Client: My target is a MaoC-like domain-containing protein from a Lachnospiraceae bacterium. The site is an exposed strand edge flanked by helices and loops.

Target sequence: MYFEDIKVGDRIEIPETRVDPQEMLEFSKKYNGALMHTDEKHAAASWAGRITSSGIYTFALMWGYYAPRNFCGEHEVAGTHLEMDFKKPVFAGDVLHGYAAVTGKKERNPYNGTIYVHLEVFNQDGELVLTSDSDDIAKRRPGQA

Starting 63-residue minibinder: HRLGLSFDEFKKLASKYISLEIRRDPKNPYMYTIRIRILDDDDDDFEEGSYYFSMALLYAARE

In silico complex, binder last:
């Protein structure tokens, strides 16, 4: 959508996504090798009792559905701000679902505008595990200036 | 791919182009926030800002 066509309250549902244990572990080994995310013995002795997903991996699972289907589509210019808030641990086998919603918009210049997107992610027990707020720049319609 | 920098070294290098903050809850260590923002998204430095923004996700993943 062009900036003008995106409405506050527009919403994209993110379908149920199971946290695959092998993919979770492979991500952690490459990007976050902390023992709490990679080592079964260490995690078993920890407060969690088992290996946890790294926060960025949990985000990537849900964002990976949203990003190619984002509100801006072919008129996306760039993202300029990302805030992620990790609220609860996530484990292999968890089933996550969520949504992304347009919470605001602001004109930038004659050529583009900023869309504010809020993401919420829930586990199989309905608990909120992750929130995110982001900025995305969408093109304005040519000749509207 | 690997840049070979520590988190603090990357944060210092990138500080001209992006803001990168990680805050941890003092009571609940599994609760934390990551914030990344391009400092000047209207300028000639926007391409550098976009590059460091993308790299910041990889470095933040290590924390």
């Amino acid at each position: 959508m062009y900036f003008e066509d995106i409405k506050v309250g527009d919403r994209i549902e993110i379908p149920e996504t199971r946290v695959d244990p092998q993919e979770m572990l492979e991500f952690s080994k490459k990007y976050n090798g902390a023992l709490m995310h990679t080592d079964e013995k260490h995690a078993a002795a920890s407060w969690a009792g088992r290996i946890t997903s790294s926060g960025i991996y949990t985000f990537a699972l849900m964002w990976g559905y949203y990003a190619p289907r984002n509100f801006c589509g072919e008129h996306e210019v760039a993202g300029t701000h990302l805030e992620m808030d990790f609220k609860k641990p996530v484990f292999a086998g968890d089933v996550l679902h969520g949504y992304a919603a347009v919470t605001g918009k602001k004109e930038r210049n004659p050529y583009n505008g900023t869309i504010y997107v809020h993401l919420e992610v829930f586990n199989q027990d309905g608990e909120l595990v992750l929130t995110s707020d982001s900025d995305d720049i969408a093109k304005r319609r040519p000749g509207q200036a | 791919h690997r840049l070979g920098l520590s988190f603090d070294e990357f944060k210092k290098l990138a500080s001209k182009y992006i803001s990168l903050e990680i805050r941890r809850d003092p009571k609940n260590p599994y609760m934390y926030t990551i914030r990344i923002r391009i400092l000047d998204d209207d300028d000639d430095d926007f391409e550098e800002g976009s590059y460091y923004f993308s790299m910041a996700l990889l470095y933040a993943a290590r924390e």

Consultant: All structures and outcomes here are a model's predictions, presumably reasonable but never measured. The binder's second strand, from Tyr32 to Ile38, pairs with the target backbone from Phe86 to Thr80. Its second helix lies alongside, reaching target Asn32 and Ile56. Each variant puts substitutions into the best binder so far, the parent.

Client: Arg2 to Pro and Glu63 to Phe alter the terminal loops. Arg2 has no lasting contact, and Glu63 grazes target Asn32. Does the pair help, hurt, or stay neutral?

Consultant: It is predicted to be neutral, so the parent stays. Pro2 finds no partner and Phe63 still only grazes Asn32, so both are probably too peripheral to matter here.

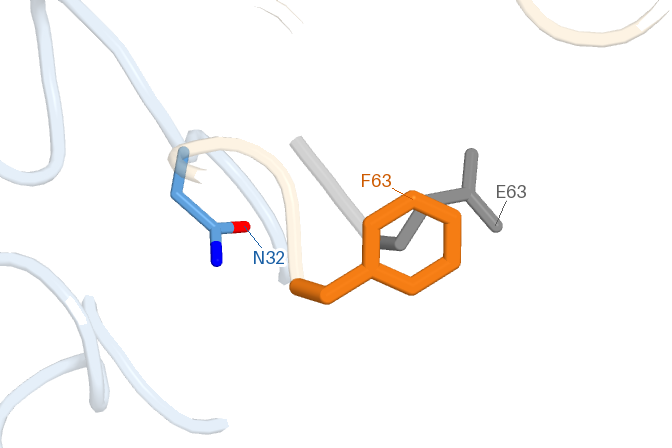
Glu63 to Phe near target Asn32, with old side chains gray, new ones orange and target residues blue. Here and below, any dashes link polar atoms that lie close in one sampled model; the discussion ignores those that don't recur across predictions.

Client: On the strand, Tyr32 hydrogen-bonds to target Gly55's backbone and rests on Phe86, while Ile34 touches target Ile56, Met84 and Phe86. True or false: Tyr32 to Gly with Ile34 to Val costs binding.

Consultant: False; predicted binding is retained, and the parent stays. Backbone pairing survives and Val34 still meets Met84 and Phe86. Binder Asp44 gains bonds to target Arg108, Asn109 and Asn112, perhaps offsetting the lost packing.

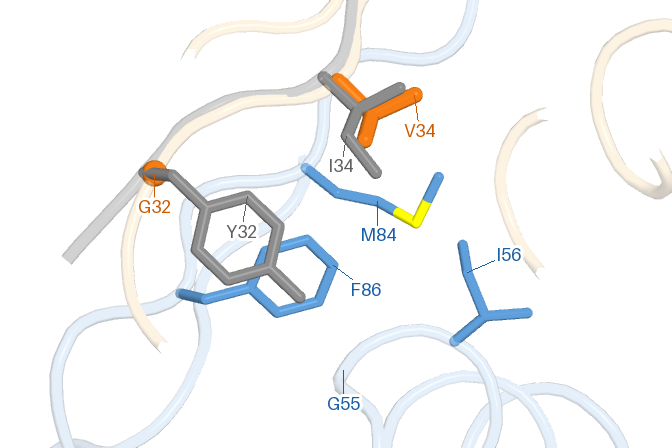
Tyr32 to Gly and Ile34 to Val, with target Gly55, Ile56, Met84 and Phe86.

Client: Take Tyr32 to Leu, Asp41 to Val, Met55 to Lys and Glu63 to Phe. Loop residue Asp41 salt-bridges target Arg108, and helical Met55 has no regular partner. Is this variant a downgrade?

Consultant: No, a predicted upgrade, and it becomes the parent. Leu32 keeps the pairing and packing with target Phe86, Val41 trades Arg108 for target Thr80, and binder Thr33 gains a hydrogen bond to target Asp85. Valine against threonine's methyl group may help, but no substitution is isolated.

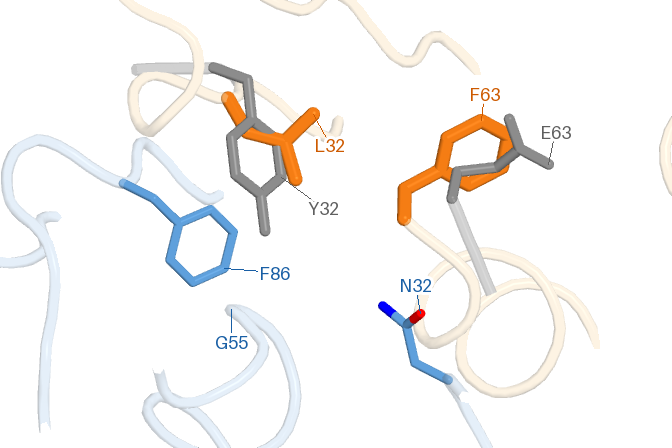
Tyr32 to Leu and Glu63 to Phe, with target Asn32, Gly55 and Phe86.

Client: Loop residue Met31 leans on target Lys87, and strand residue Arg35 salt-bridges target Glu83. Gain, loss or no change from Met31 to Glu with Arg35 to Ser?

Consultant: A modelled gain, and both carry forward. Glu31 only brushes target Phe86 and Lys87, though its charge may suit the lysine. Ser35 hydrogen-bonds to target His81 and still touches Glu83, as binder Thr33 now does, possibly because serine leaves room.

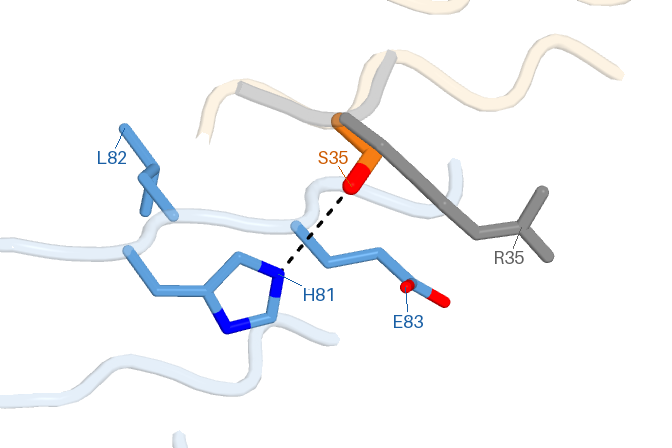
Arg35 to Ser, with target His81, Leu82 and Glu83.

Client: In this parent's loop, Asp40 is unengaged and Asp44 bonds to target Arg108, Asn109 and Asn112. On the helix, Phe46 covers target Val77, Ala78 and Thr80, and Phe53 meets target His81 and Leu82. Claim: Asp40 to Glu, Asp44 to Asn, Phe46 to Met and Phe53 to Tyr make a better binder. Agree?

Consultant: Disagree; it is predicted to bind worse. Glu40 and Asn44 hold nothing, Met46 keeps only Thr80, and Tyr53 sits on Thr80 and His81. Lost charge pairing and thinner packing could both contribute.

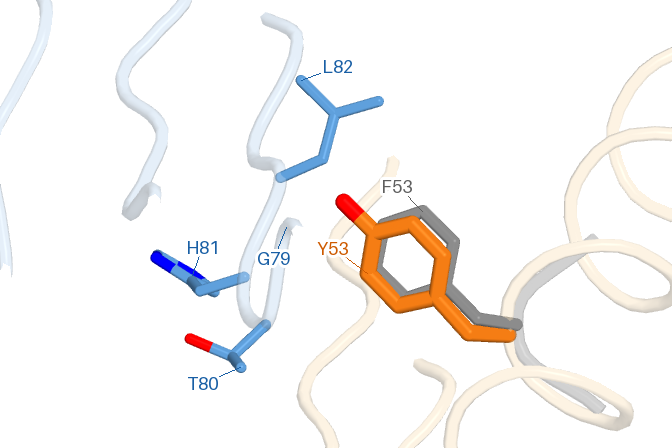
Phe53 to Tyr, with target Thr80, His81 and Leu82.

Client: Ile38 pairs with and rests against target Thr80. At the helix end, Arg62's backbone bonds to target Asn32, which Phe63 skims. Do Ile38 to Ala, Asp40 to Val, Arg62 to Gln and Phe63 to Leu undermine the parent?

Consultant: Yes, severely, in the prediction. The new residues largely keep the old contacts, but binder Phe46 leaves target Thr80 and binder Ile34 leaves target Ile56. Isoleucine's bulk at 38 may support the surrounding packing.

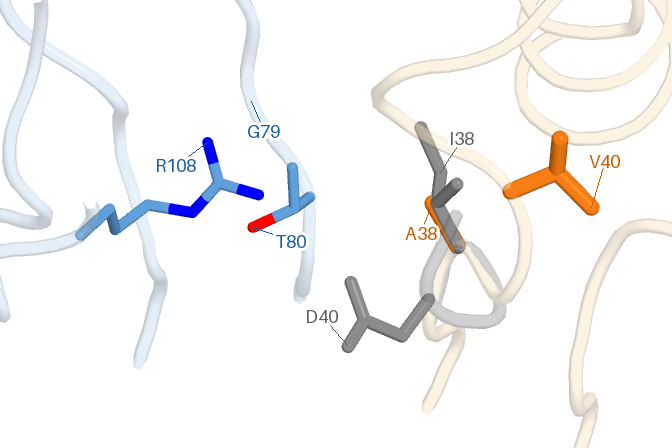
Ile38 to Ala and Asp40 to Val, with target Gly79, Thr80 and Arg108.

Client: Thr33 contacts target Glu83 and Asp85, and the helix phenylalanines cover the target strand. Rate Thr33 to Asn, Phe46 to Glu, Phe53 to Met and Phe63 to Ser: helpful, harmful or neutral?

Consultant: Very harmful to computed binding. Glu46 salt-bridges target Arg108 but abandons Ala78 and Thr80, Met53 keeps only target Leu82, and Asn33 bonds to Glu83. Binder Ser35 and Arg37 lose their hydrogen bonds to target His81. A new charge pair apparently cannot repay all that.

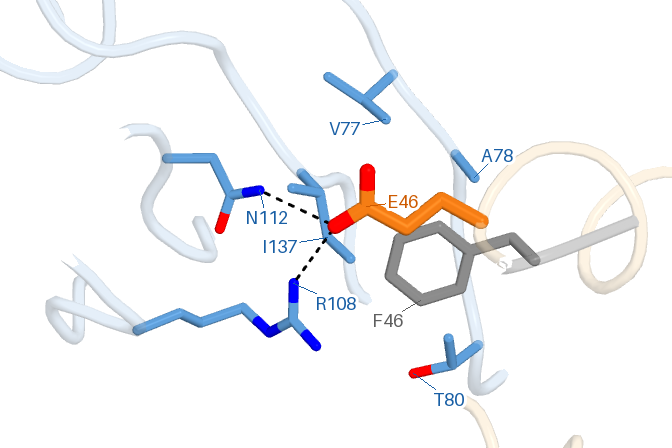
Phe46 to Glu, with target Val77, Ala78, Thr80 and Arg108.

Client: Ile36 pairs with target Leu82 through its backbone. True or false: Ile36 to Phe, Asp40 to Arg, Arg62 to Glu and Phe63 to Leu cost binding.

Consultant: True, much predicted binding is lost. Phe36 adds packing against target Leu82 and Met84, yet Glu62 lacks the bond to target Asn32 and binder Ile34 comes off target Ile56. The ring may crowd its neighbours.

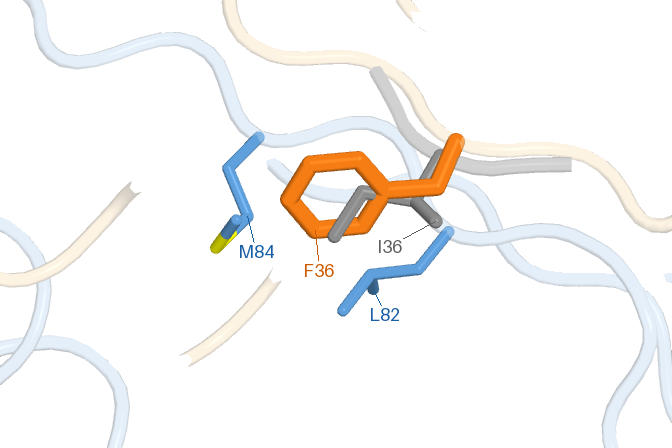
Ile36 to Phe, with target Leu82 and Met84.

Client: Strand residue Arg37 hydrogen-bonds to target His81 and salt-bridges Asp135. Should Ile36 to Phe, Arg37 to His, Arg62 to Leu and Phe63 to Asn count as a downgrade?

Consultant: Yes, a steep predicted downgrade. The binder cannot be placed reliably, so its contacts are unknown. Histidine, shorter and mostly uncharged, would probably struggle to replace the salt bridge.

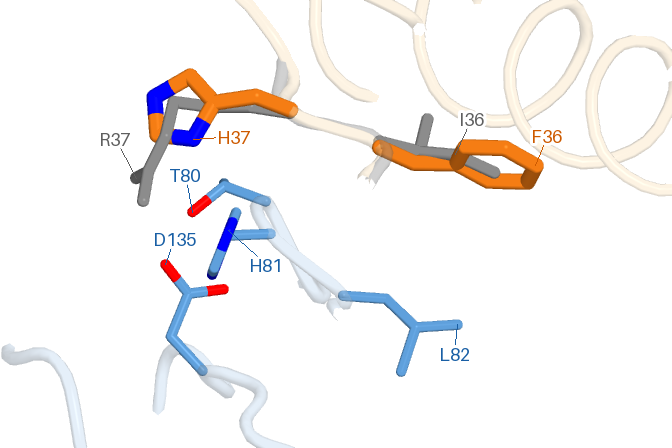
Ile36 to Phe and Arg37 to His, with target His81, Leu82 and Asp135.

Client: Late in the helix, Ala60 grazes target Ile56, while Ala61 nestles against target Phe27 and Ile56, its backbone bonding to Asn32. Gain, loss or no change from Ala60 to Leu with Ala61 to Ser?

Consultant: A predicted loss. Leu60 reaches Ile56 and Ser61 adds hydrogen bonds to target Tyr31 and Ser54, but binder Ile34 loses Ile56. Extra bulk may win local contacts at the strand's expense.

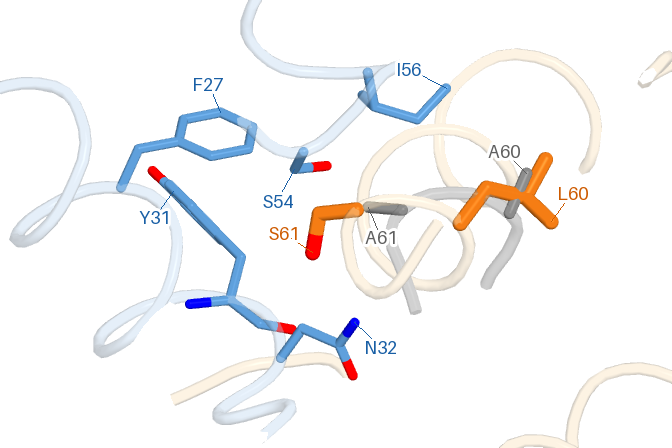
Ala60 to Leu and Ala61 to Ser, with target Tyr31, Ser54 and Ile56.

Client: Loop residue Tyr30 lies against target Trp47, Lys87, Lys88 and Pro89, and helical Leu58 against target Tyr31. Claim: Tyr30 to Thr, Asp44 to Glu, Leu58 to Met and Ala60 to Glu improve on the parent. Agree?

Consultant: Disagree; expected binding is far worse, with no dependable placement. Threonine probably cannot fill the aromatic ring's niche, though the other substitutions may share the blame.

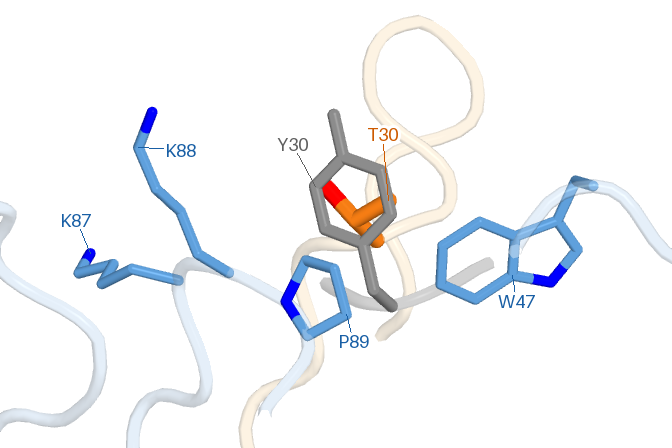
Tyr30 to Thr, with target Trp47, Lys87, Lys88 and Pro89.

Client: Ala61 and Arg62 both bond to target Asn32 through their backbones. Does Ala61 to Met with Arg62 to Leu undermine the parent?

Consultant: Yes, modelled binding weakens. Met61 keeps its bond and touches target Tyr31 and Ile56, but Leu62 loses its bond and binder Ile34 again leaves Ile56. Space around position 61 seems limited.

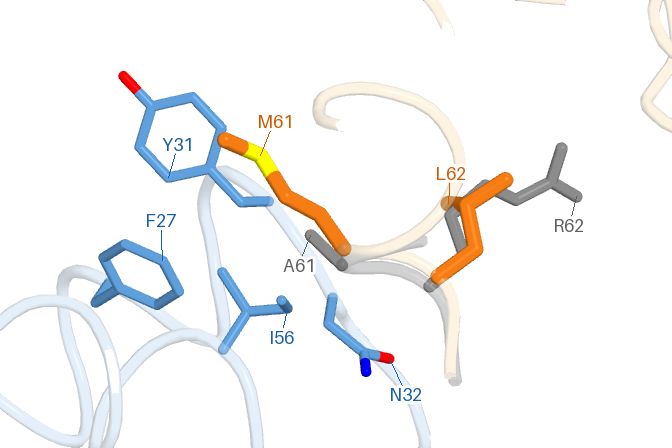
Ala61 to Met and Arg62 to Leu, with target Tyr31, Asn32 and Ile56.

Client: Thr33, Ile36, Arg37 and Phe53 line the target strand from His81 to Asp85. How do you rate Thr33 to Leu, Ile36 to Thr, Arg37 to Ser and Phe53 to Lys?

Consultant: They are predicted to hurt badly, and no trustworthy arrangement emerges. Removing partners for target Asp85 and Asp135 while putting a charge into a packed position is a plausible cause.

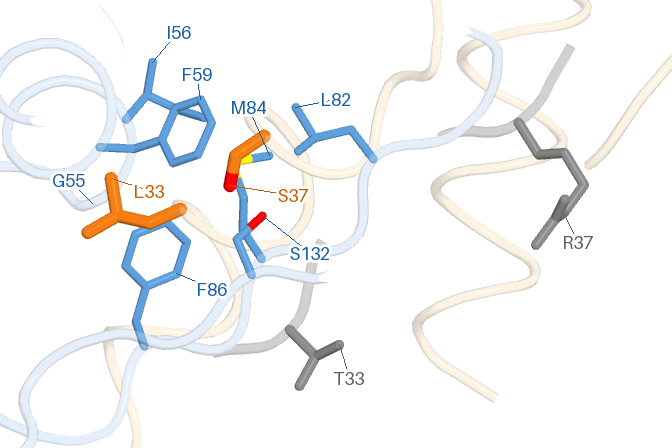
Arg37 to Ser and Thr33 to Leu, overlaid on the parent's pose, with target Leu82, Met84 and Phe86.

Client: Phe46 covers target Val77, Ala78 and Thr80, whereas helical Leu57 only skims target Ile56, Leu82 and Met84. True or false: Phe46 to Met with Leu57 to Thr sacrifices binding.

Consultant: True, and the predicted loss is large, leaving the binder's position uncertain. Methionine lacks the broad ring, and threonine is polar and less suited to helices, so the helix's nonpolar face may suffer.

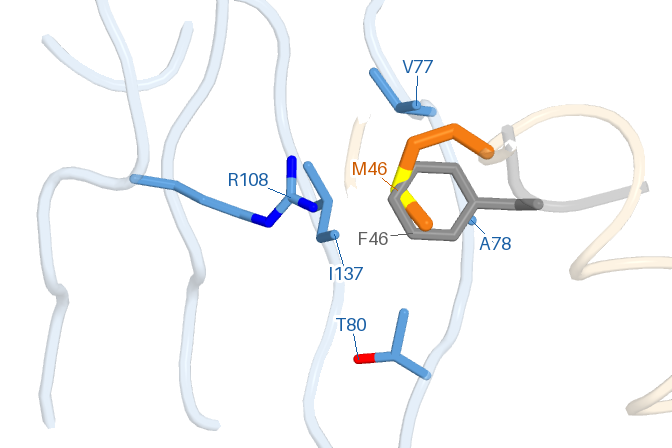
Phe46 to Met, overlaid on the parent's pose, with target Val77, Ala78 and Thr80.

Client: Asp44 pairs with target Arg108, and Phe53, Leu57 and Ala61 face the patch around target Leu82 and Ile56. Is a variant with Asp44 to Asn, Phe53 to Ile, Leu57 to Ala and Ala61 to Thr a downgrade?

Consultant: Yes, a major one by prediction. There are no reliable contacts to explain it, but reshaping so much of one helical face could spoil its fit.

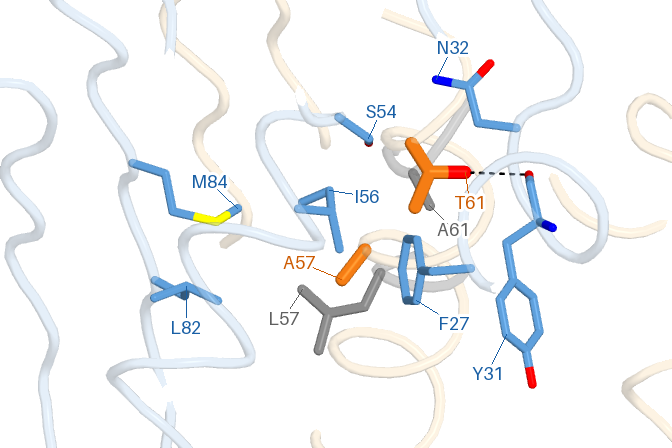
Leu57 to Ala and Ala61 to Thr, with target Phe27, Ile56, Leu82 and Met84.

Client: Phe53 touches target His81 and Leu82, and Phe63 brushes target Asn32. Gain, loss or no change from Phe53 to Tyr with Phe63 to Tyr?

Consultant: A computed loss. Tyr63 still just brushes Asn32, while Tyr53 rests on target Thr80 and His81 and hydrogen-bonds to Leu82's backbone. Burying a hydroxyl may cost more than that bond returns.

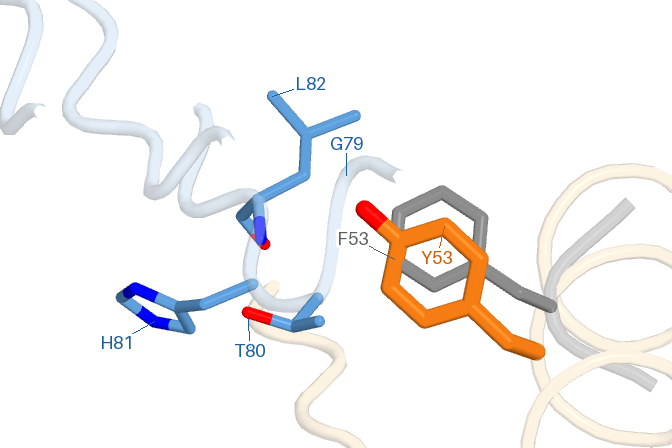
Phe53 to Tyr, with target Gly79, Thr80, His81 and Leu82.

Client: Loop residue Gly4 has no lasting contact, and Arg62's backbone bonds to target Asn32. Claim: Gly4 to Pro with Arg62 to Gln makes a better binder. Agree?

Consultant: Agree, it is predicted to bind better and becomes the parent. Pro4 stays unengaged and Gln62 keeps the same bond, so these contacts do not explain the gain. Proline might stiffen the loop.

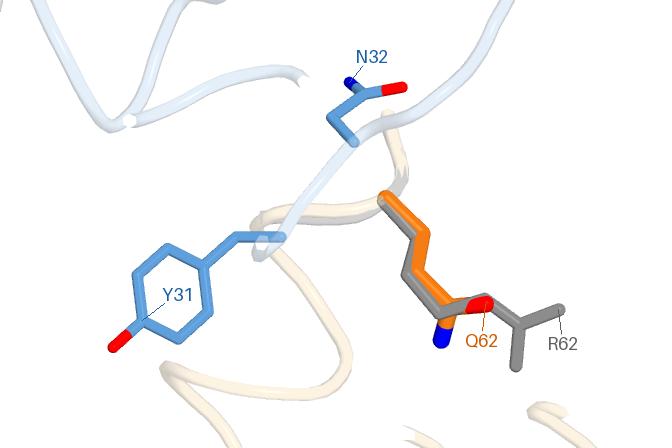
Arg62 to Gln, with target Tyr31 and Asn32.

Client: Ile38 still meets target Thr80, and Ala61 target Asn32 and Ile56. Does Ile38 to Met with Ala61 to Glu undermine this parent?

Consultant: Yes, predicted binding falls sharply. Met38 keeps Thr80, and Glu61 adds contacts with target Phe27, Tyr31 and Ser54. However, binder Ser35 and Gln62 lose their hydrogen bonds to the target. Burying a charge in tight, partly nonpolar surroundings is probably costly.

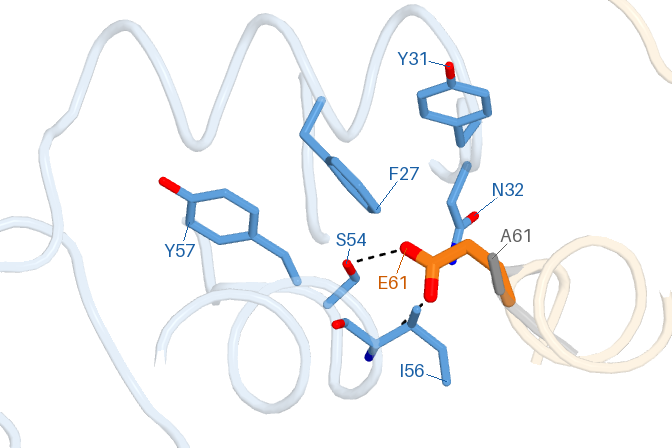
Ala61 to Glu, with target Phe27, Tyr31, Asn32, Ser54 and Ile56.

Client: Phe53 now touches target Thr80 and His81, Leu57 and Ala60 skim the nonpolar patch, and Gln62 bonds to target Asn32. Do Phe53 to Tyr, Leu57 to Val, Ala60 to Lys and Gln62 to Glu help, hurt or neither?

Consultant: They hurt greatly in the model, which finds no convincing placement. Added polarity and a smaller residue at 57 may disrupt the helix's packing.

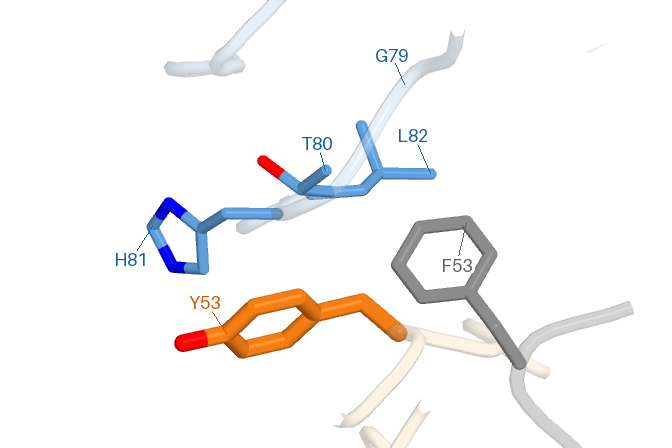
Phe53 to Tyr, overlaid on the parent's pose, with target Thr80, His81 and Leu82.

Client: Which design is best overall?

Consultant: The current parent, predicted to bind far better than the start. It carries Gly4 to Pro, Met31 to Glu, Tyr32 to Leu, Arg35 to Ser, Asp41 to Val, Met55 to Lys, Arg62 to Gln and Glu63 to Phe.

Final sequence: HRLPLSFDEFKKLASKYISLEIRRDPKNPYELTISIRILDVDDDDFEEGSYYFSKALLYAAQF

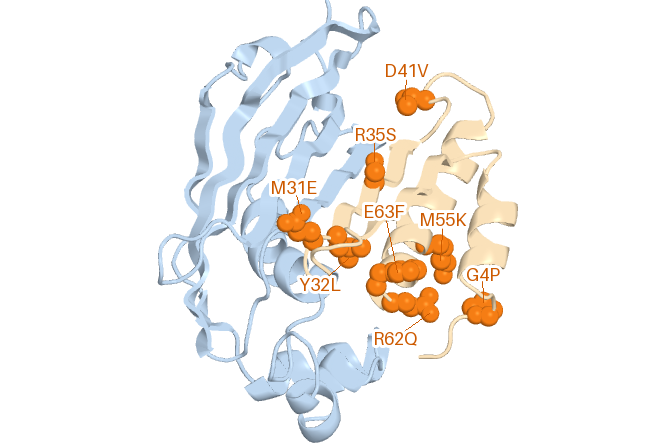
The final complex, with the target pale blue, the binder pale orange and side chains that differ from the start as orange spheres.

Client: What does this target want from a binder?

Consultant: The predictions favor a strand whose positions 32, 34, 36 and 38 pair with target Phe86, Met84, Leu82 and Thr80. The best design has leucine at 32 and isoleucine at the others, though smaller residues are tolerated at 32 and 34. Between them, polar Thr33, Ser35 and Arg37 serve target Asp85, Glu83, His81 and Asp135.

Around that strand, they favor aromatic Tyr30 against target Trp47, phenylalanines at 46 and 53, leucine at 57, small alanines at 60 and 61, and helix backbone bonds to target Asn32. They disfavor polar replacements for those phenylalanines, a ring at 36, losing Arg37, and bulk or charge near target Ile56. Because substitutions come in groups, each preference is an inference, and added contacts often accompany weaker predicted binding when existing ones slip.